# Antibody variants against a helix and loop of catechol 2,3-dioxygenase

An aspartate projects from a helix of bacterial catechol 2,3-dioxygenase, placing a negative charge near a short strand and a loop with two prolines. This surface was the target for a series of antibody Fv variants.

Target sequence: MSANVRYIVANVDDAIAFYSRTLGFNVDMHPAPGFAALSKGDLKLYLNQPGAGGAGQTMPDGAVPSPGGWNRIQLQVDDLERMVAKLKRENASFRNDIVQGQGGKQILLQDPSGNLIELFEPAR

Starting design: VH: EVQLVQSGAEVKKPGASVKVSCKASGYNILNWALHWVRQAPGQGLEWIGGISPFFGTAIYRRKFQGRVTMTADTSTSTVYMELSSLRSEDTAVYYCARDNIYYLLYWGQGTLVTVSS VL: DVQVTQSPSSLSASVGDRVTITCRSSQSLRLYLNYYSLSWYLHKPGKAPQLLIYEASNRASGVPDRFSGSGSGTDFTLTISSLQPEDFATYYCMQYLKNLYTFGQGTKVEIK

Computed backbone of the complex, before any changes:
Amino acid sequence: MSANVRYIVANVDDAIAFYSRTLGFNVDMHPAPGFAALSKGDLKLYLNQPGAGGAGQTMPDGAVPSPGGWNRIQLQVDDLERMVAKLKRENASFRNDIVQGQGGKQILLQDPSGNLIELFEPAR
Amino acid sequence: EVQLVQSGAEVKKPGASVKVSCKASGYNILNWALHWVRQAPGQGLEWIGGISPFFGTAIYRRKFQGRVTMTADTSTSTVYMELSSLRSEDTAVYYCARDNIYYLLYWGQGTLVTVSS
Amino acid sequence: DVQVTQSPSSLSASVGDRVTITCRSSQSLRLYLNYYSLSWYLHKPGKAPQLLIYEASNRASGVPDRFSGSGSGTDFTLTISSLQPEDFATYYCMQYLKNLYTFGQGTKVEIK
Repeated sequence: MSANVRYIVANVDDAIAFYSRTLGFNVDMHPAPGFAALSKGDLKLYLNQPGAGGAGQTMPDGAVPSPGGWNRIQLQVDDLERMVAKLKRENASFRNDIVQGQGGKQILLQDPSGNLIELFEPAR
Repeated sequence: EVQLVQSGAEVKKPGASVKVSCKASGYNILNWALHWVRQAPGQGLEWIGGISPFFGTAIYRRKFQGRVTMTADTSTSTVYMELSSLRSEDTAVYYCARDNIYYLLYWGQGTLVTVSS
Repeated sequence: DVQVTQSPSSLSASVGDRVTITCRSSQSLRLYLNYYSLSWYLHKPGKAPQLLIYEASNRASGVPDRFSGSGSGTDFTLTISSLQPEDFATYYCMQYLKNLYTFGQGTKVEIK
């Protein structure tokens, strides 16, 4: 059994540019405007716009899938402070500042739709 | 290696239809959209439309809406473009091209369609 | 409909000349940050078009470094820094916007 991650994004074109250019994901599939499949290492990330395919379907109660929430993918980085400085020069958006914990340092990066990506540097 | 190989030249009379094929190899046609572009003599490149084999859906430029149909056969990895109600203005070289994130990197060799009485 | 205007329609030049071709969209082609959905192609009679530049400024694999692209928003430029004999061809920009692809009308570069 394998696992993949799906993010709902407001605009797949903008999300592709962010994940591929800013975070170095590869685009494995882009068969139509409302959907893309990306990868980074073993991580598979599917991007859907609201209304696109089965994953974008409106719920029986009328709710529309939307970006956001606190669940996130974690990307492990070697030098968090250097990575954050680079991303700030590229005008990336962050939800907080670097937080130090017993397991390491982390920060919450935001994609163009407000979904979270955790950048994590493990303790030595 | 990605390759797009198109069917051979066609000669048609006005009012007829033509169906051009584009056989893809080196990738899974479900993963990427495929587009058709033409060039009439003395004119520039003109995008006709594109198909998503994964969703079975196509988008056509308004000028061609109603006269063009794009289909895919995943078992043969082949995309088709059919243009109906042909006119002399439809004489052109027709290219298929694969989308690669909003640019056309891989192109077929072209298919000359001549419409004459 | 979004339109793309390319200029000039034709030009005459000699080997070694610097050539500049412009492409203007009626709407911004900006995606996320500095990513732009505009590309440039070279086309010779009897051959398929060849991608030169993607995302406004990135050279495609195998394209000589005398070709460069620049621009942002609505205004884009292809530059050939020193024209070579094989560069006499017709050049096209192509934009993507709202699920539609649109070519400029082309610029024919001819021997002076």

All structures and outcomes were computed rather than measured, with each effect taken from a comparison of predicted interfaces. Numbering runs sequentially along each chain. Antibody residues are marked VH or VL, and unmarked residues belong to the target. Each mutant was compared with the parent, the best design up to that point.

## 1. VL Y96R

VL Y96R, in CDR-L3, was predicted to bind more tightly. The tyrosine had rested against Asp13 and hydrogen-bonded to it, whereas arginine kept the contact and formed a salt bridge. Pairing opposite charges probably helped, although VH Tyr102 also moved its hydrogen bond to the Asp13 backbone. This mutant became the parent.

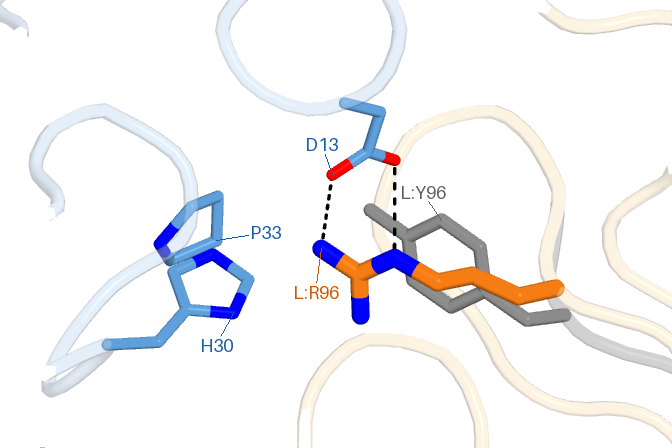
VL Y96R beside Asp13, His30 and Pro33, with the old side chain gray, the new one orange and target residues blue. Dashes in these pictures mark polar contacts in a single prediction; the text follows the consensus of the predictions, so the two can differ.

## 2. VL R96H

Predicted affinity fell with VL R96H, and the parent was kept. Histidine is shorter than arginine and mostly uncharged at neutral pH, which may explain why it lost the Asp13 salt bridge and found no lasting contact in its place.

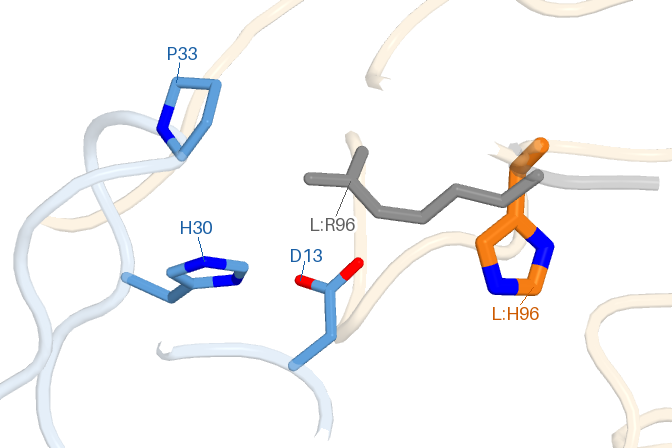
VL R96H with target residues Asp13, His30 and Pro33.

## 3. VL R30H

VL R30H, in CDR-L1, ranked about level with the parent and was not retained. The arginine had only grazed Asp14, and histidine made no consistent contact, so there was apparently little to lose.

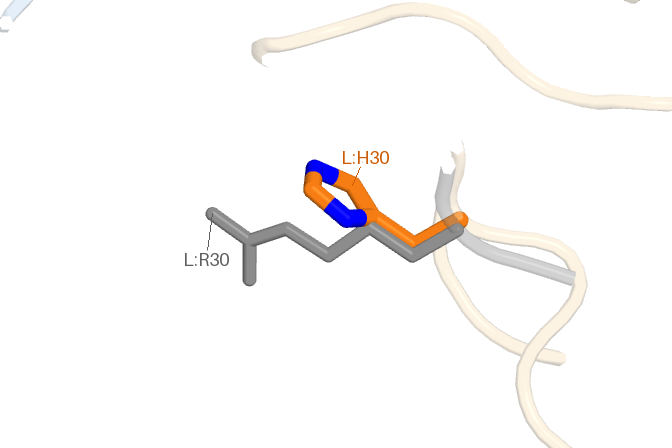
VL R30H, with no target residue near enough to be drawn.

## 4. VH N31K

The CDR-H1 mutation VH N31K ranked higher and was carried forward. Like asparagine, lysine lay against Met29 and formed a main-chain hydrogen bond with the His30 backbone, an interaction that needs no particular side chain. Elsewhere, VL Tyr32 gained packing against Asp14, but the contacts offered no clear explanation for the improvement.

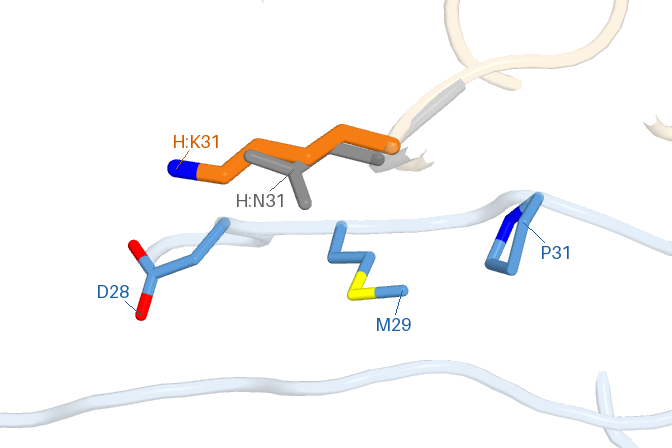
VH N31K beside target residues Asp28, Met29 and Pro31.

## 5. VH S52L + VH Y102F

VH S52L + VH Y102F was predicted to bind far more weakly and was dropped. In CDR-H2, serine had hydrogen-bonded to the Pro31 backbone, while leucine merely brushed that loop. In CDR-H3, phenylalanine preserved tyrosine's packing against Asp13 and Ile16 but lost its hydrogen bond to the Asp13 backbone. Each mutation removed a bonding hydroxyl, so either or both could have caused the loss.

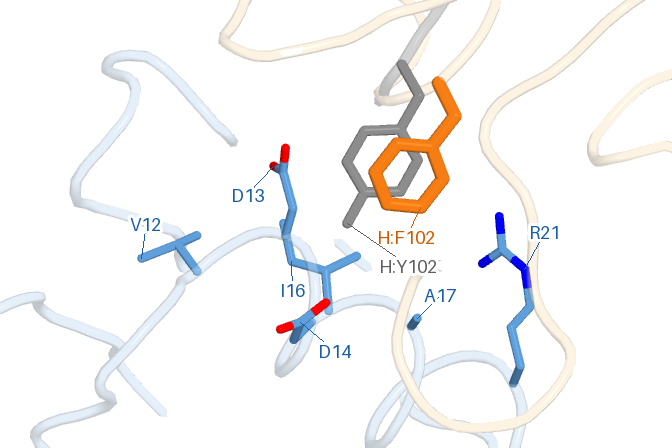
VH Y102F among target residues including Asp13, Ile16 and Ala17.

## 6. VL Y35V + VL N99G

Predicted affinity rose with VL Y35V + VL N99G, which became the parent. Valine in CDR-L1 touched Ala17 and Arg21 as tyrosine had, while glycine in CDR-L3 gave up most of asparagine's contact with Pro33. VL Arg96 gained a hydrogen bond to His30, and several packing contacts shifted. The smaller residues may have let the loops settle differently, but neither mutation was tested alone.

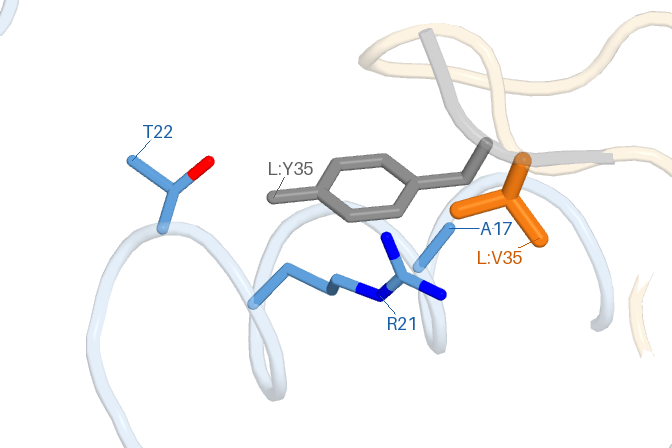
VL Y35V with target residues Ala17, Arg21 and Thr22.

## 7. VL G99S

VL G99S was inferior by the score, so glycine stayed. Serine restored packing against Pro33, but the hydrogen bond between VL Arg96 and His30 disappeared. That bond had also been absent with asparagine here, suggesting that glycine's small size or backbone freedom helped position the arginine.

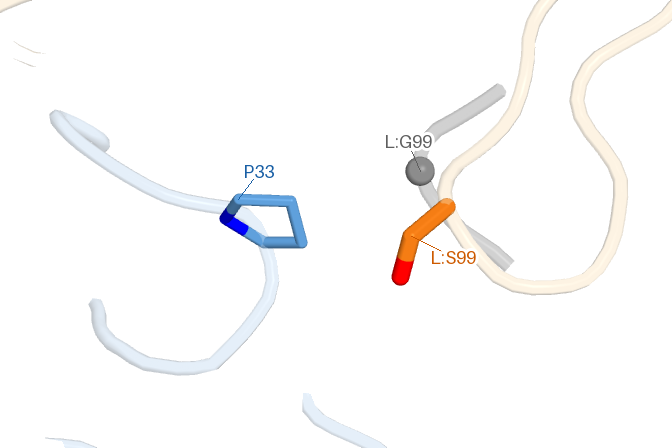
VL G99S beside target residue Pro33.

## 8. VH Y102W + VL R96Y

VH Y102W + VL R96Y left predicted affinity about unchanged and was not adopted. VL Tyr96 offered Asp13 a hydrogen bond in place of the salt bridge and lost the link to His30. VH Trp102 replaced two hydrogen bonds to the helix backbone with one to Asp13, and its larger ring covered Ile16 and Ala17 as well as Asp13. A gain at one position may have offset a loss at the other.

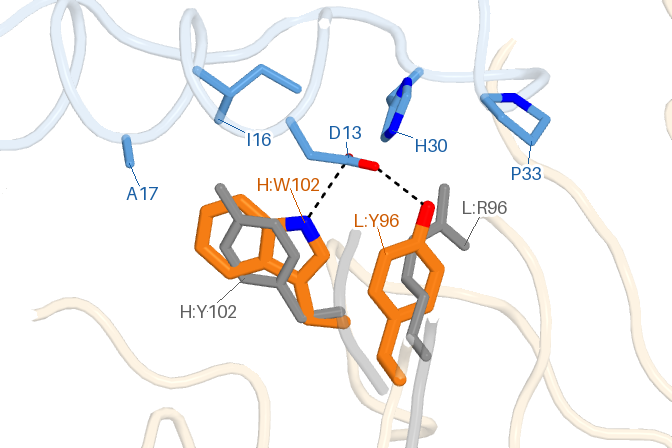
VH Y102W + VL R96Y with target residues Asp13, Ile16, Ala17, His30 and Pro33.

## 9. VH Y102M + VL R96N

The mutant VH Y102M + VL R96N ranked lower and was set aside. Both parent residues had engaged Asp13, but neither replacement held any steady contact with the target. Methionine lacks tyrosine's ring and hydroxyl, and asparagine lacks arginine's reach and charge. Their separate costs could not be resolved.

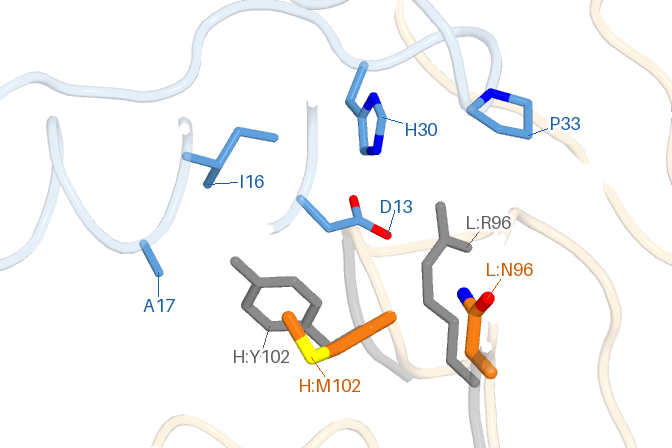
VH Y102M + VL R96N with target residues Asp13, Ile16, Ala17, His30 and Pro33.

## 10. VH S52V

With VH S52V, predicted affinity fell sharply, and serine was kept. Valine pressed against Pro31 and Ala32 but could not hydrogen-bond to the Pro31 backbone. Together with the earlier leucine-containing mutant, this suggested a need for a small polar side chain, although the lost bond and the added bulk could both have mattered.

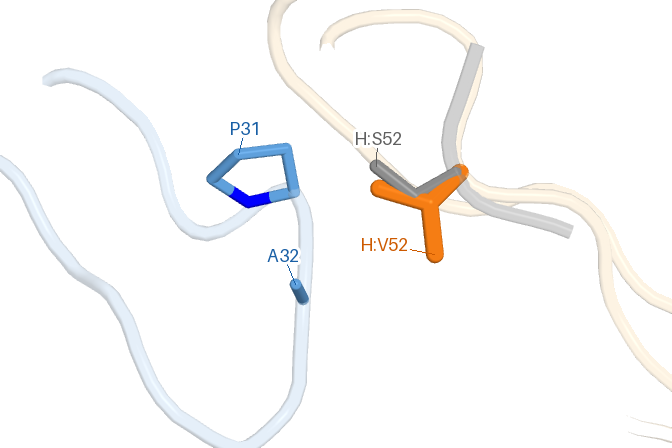
VH S52V beside target residues Pro31 and Ala32.

## 11. VH G56D + VL R96Y

VH G56D + VL R96Y was predicted to bind more weakly and was discarded. Neither glycine nor aspartate at the CDR-H2 position engaged the target consistently. VL Tyr96 again lacked the Asp13 salt bridge and the His30 hydrogen bond, making it the likelier cause, though this pair alone could not establish that.

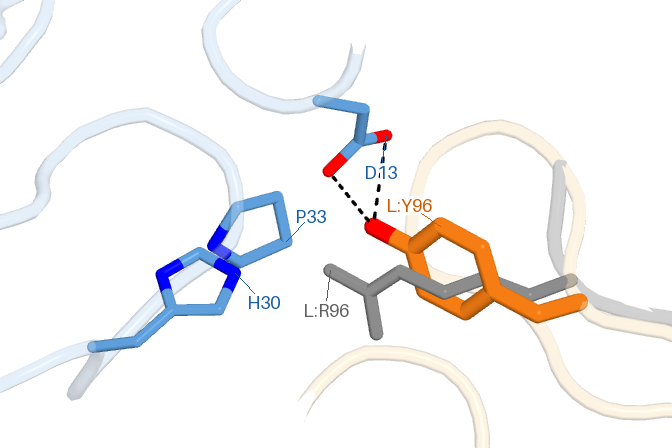
VL R96Y with target residues Asp13, His30 and Pro33.

## 12. VH F54L

By the score, VH F54L in CDR-H2 was comparable to the parent, which stayed in place. Phenylalanine had spanned Met29 and Pro31, whereas leucine reached only Pro31. A smaller hydrophobic side chain appeared to suffice.

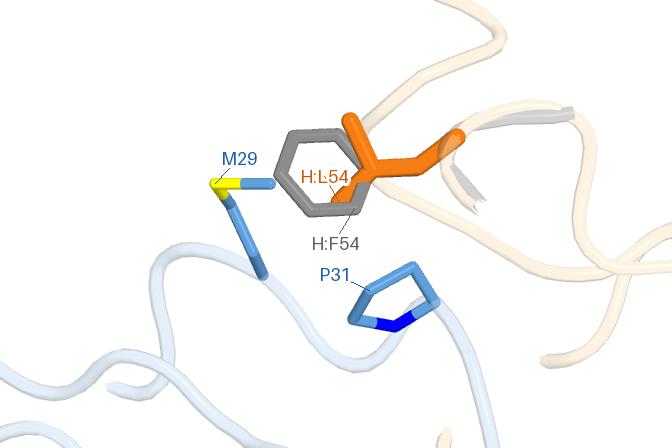
VH F54L beside target residues Met29 and Pro31.

## 13. VL R96Y

On its own, VL R96Y ranked lower, so arginine remained. Tyrosine still hydrogen-bonded to Asp13, but the salt bridge and the His30 bond were gone. The decline in mutant 11 therefore did not require VH G56D, and VH Y102W had probably compensated in mutant 8.

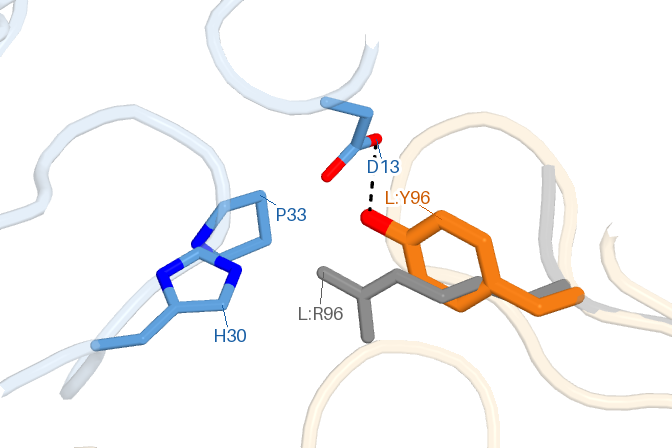
VL R96Y near target residues Asp13, His30 and Pro33.

## 14. VL Y32L

The CDR-L1 mutation VL Y32L was inferior by the score and was not kept. Leucine preserved the main-chain hydrogen bond to Asp14 and the contact with Pro112, but leaned on Asp14 instead of Phe18. Neighbouring VL Leu33 also lost touch with Glu90. The aromatic ring probably suited the nonpolar patch at Phe18 and Pro112 better.

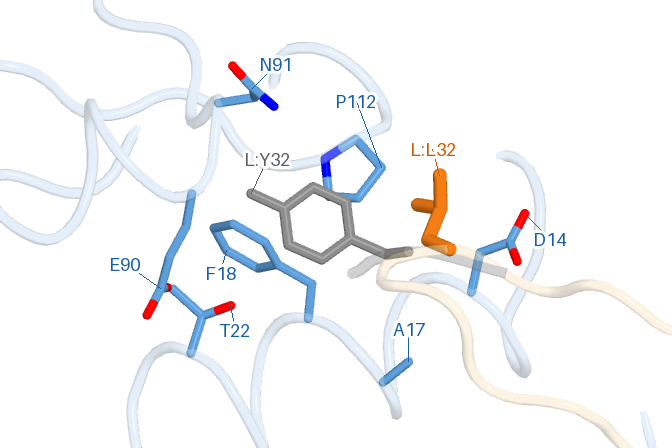
VL Y32L among target residues including Asp14, Phe18, Glu90 and Pro112.

## The best design and what the target favors

Mutant 6 was the best overall and ranked far higher than the start. It carried VH N31K + VL Y35V + VL Y96R + VL N99G.

Final design: VH: EVQLVQSGAEVKKPGASVKVSCKASGYNILKWALHWVRQAPGQGLEWIGGISPFFGTAIYRRKFQGRVTMTADTSTSTVYMELSSLRSEDTAVYYCARDNIYYLLYWGQGTLVTVSS VL: DVQVTQSPSSLSASVGDRVTITCRSSQSLRLYLNVYSLSWYLHKPGKAPQLLIYEASNRASGVPDRFSGSGSGTDFTLTISSLQPEDFATYYCMQRLKGLYTFGQGTKVEIK

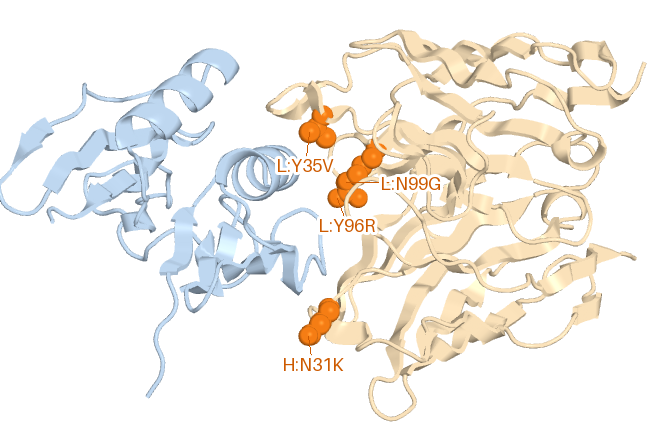
The final complex, with the target pale blue, the binder pale orange and side chains that differ from the start as orange spheres.

Along the target helix, the predictions favored a long, positive side chain at VL 96, where arginine reached both Asp13 and His30, with glycine nearby at VL 99. VH 102 appeared to suit an aromatic hydrogen-bond donor, either tyrosine or possibly tryptophan, which was tested only alongside VL Tyr96. Tyrosine was preferred at VL 32 against Phe18, while valine sufficed at VL 35 beside Arg21, which also formed a salt bridge with VL Glu55.

Along the strand and loop, the predictions favored lysine over asparagine at VH 31, accepted either phenylalanine or leucine at VH 54, and strongly preferred serine at VH 52 for the Pro31 backbone. They argued against neutral replacements at VL 96, serine at VL 99, leucine at VL 32 and, above all, a larger nonpolar side chain at VH 52.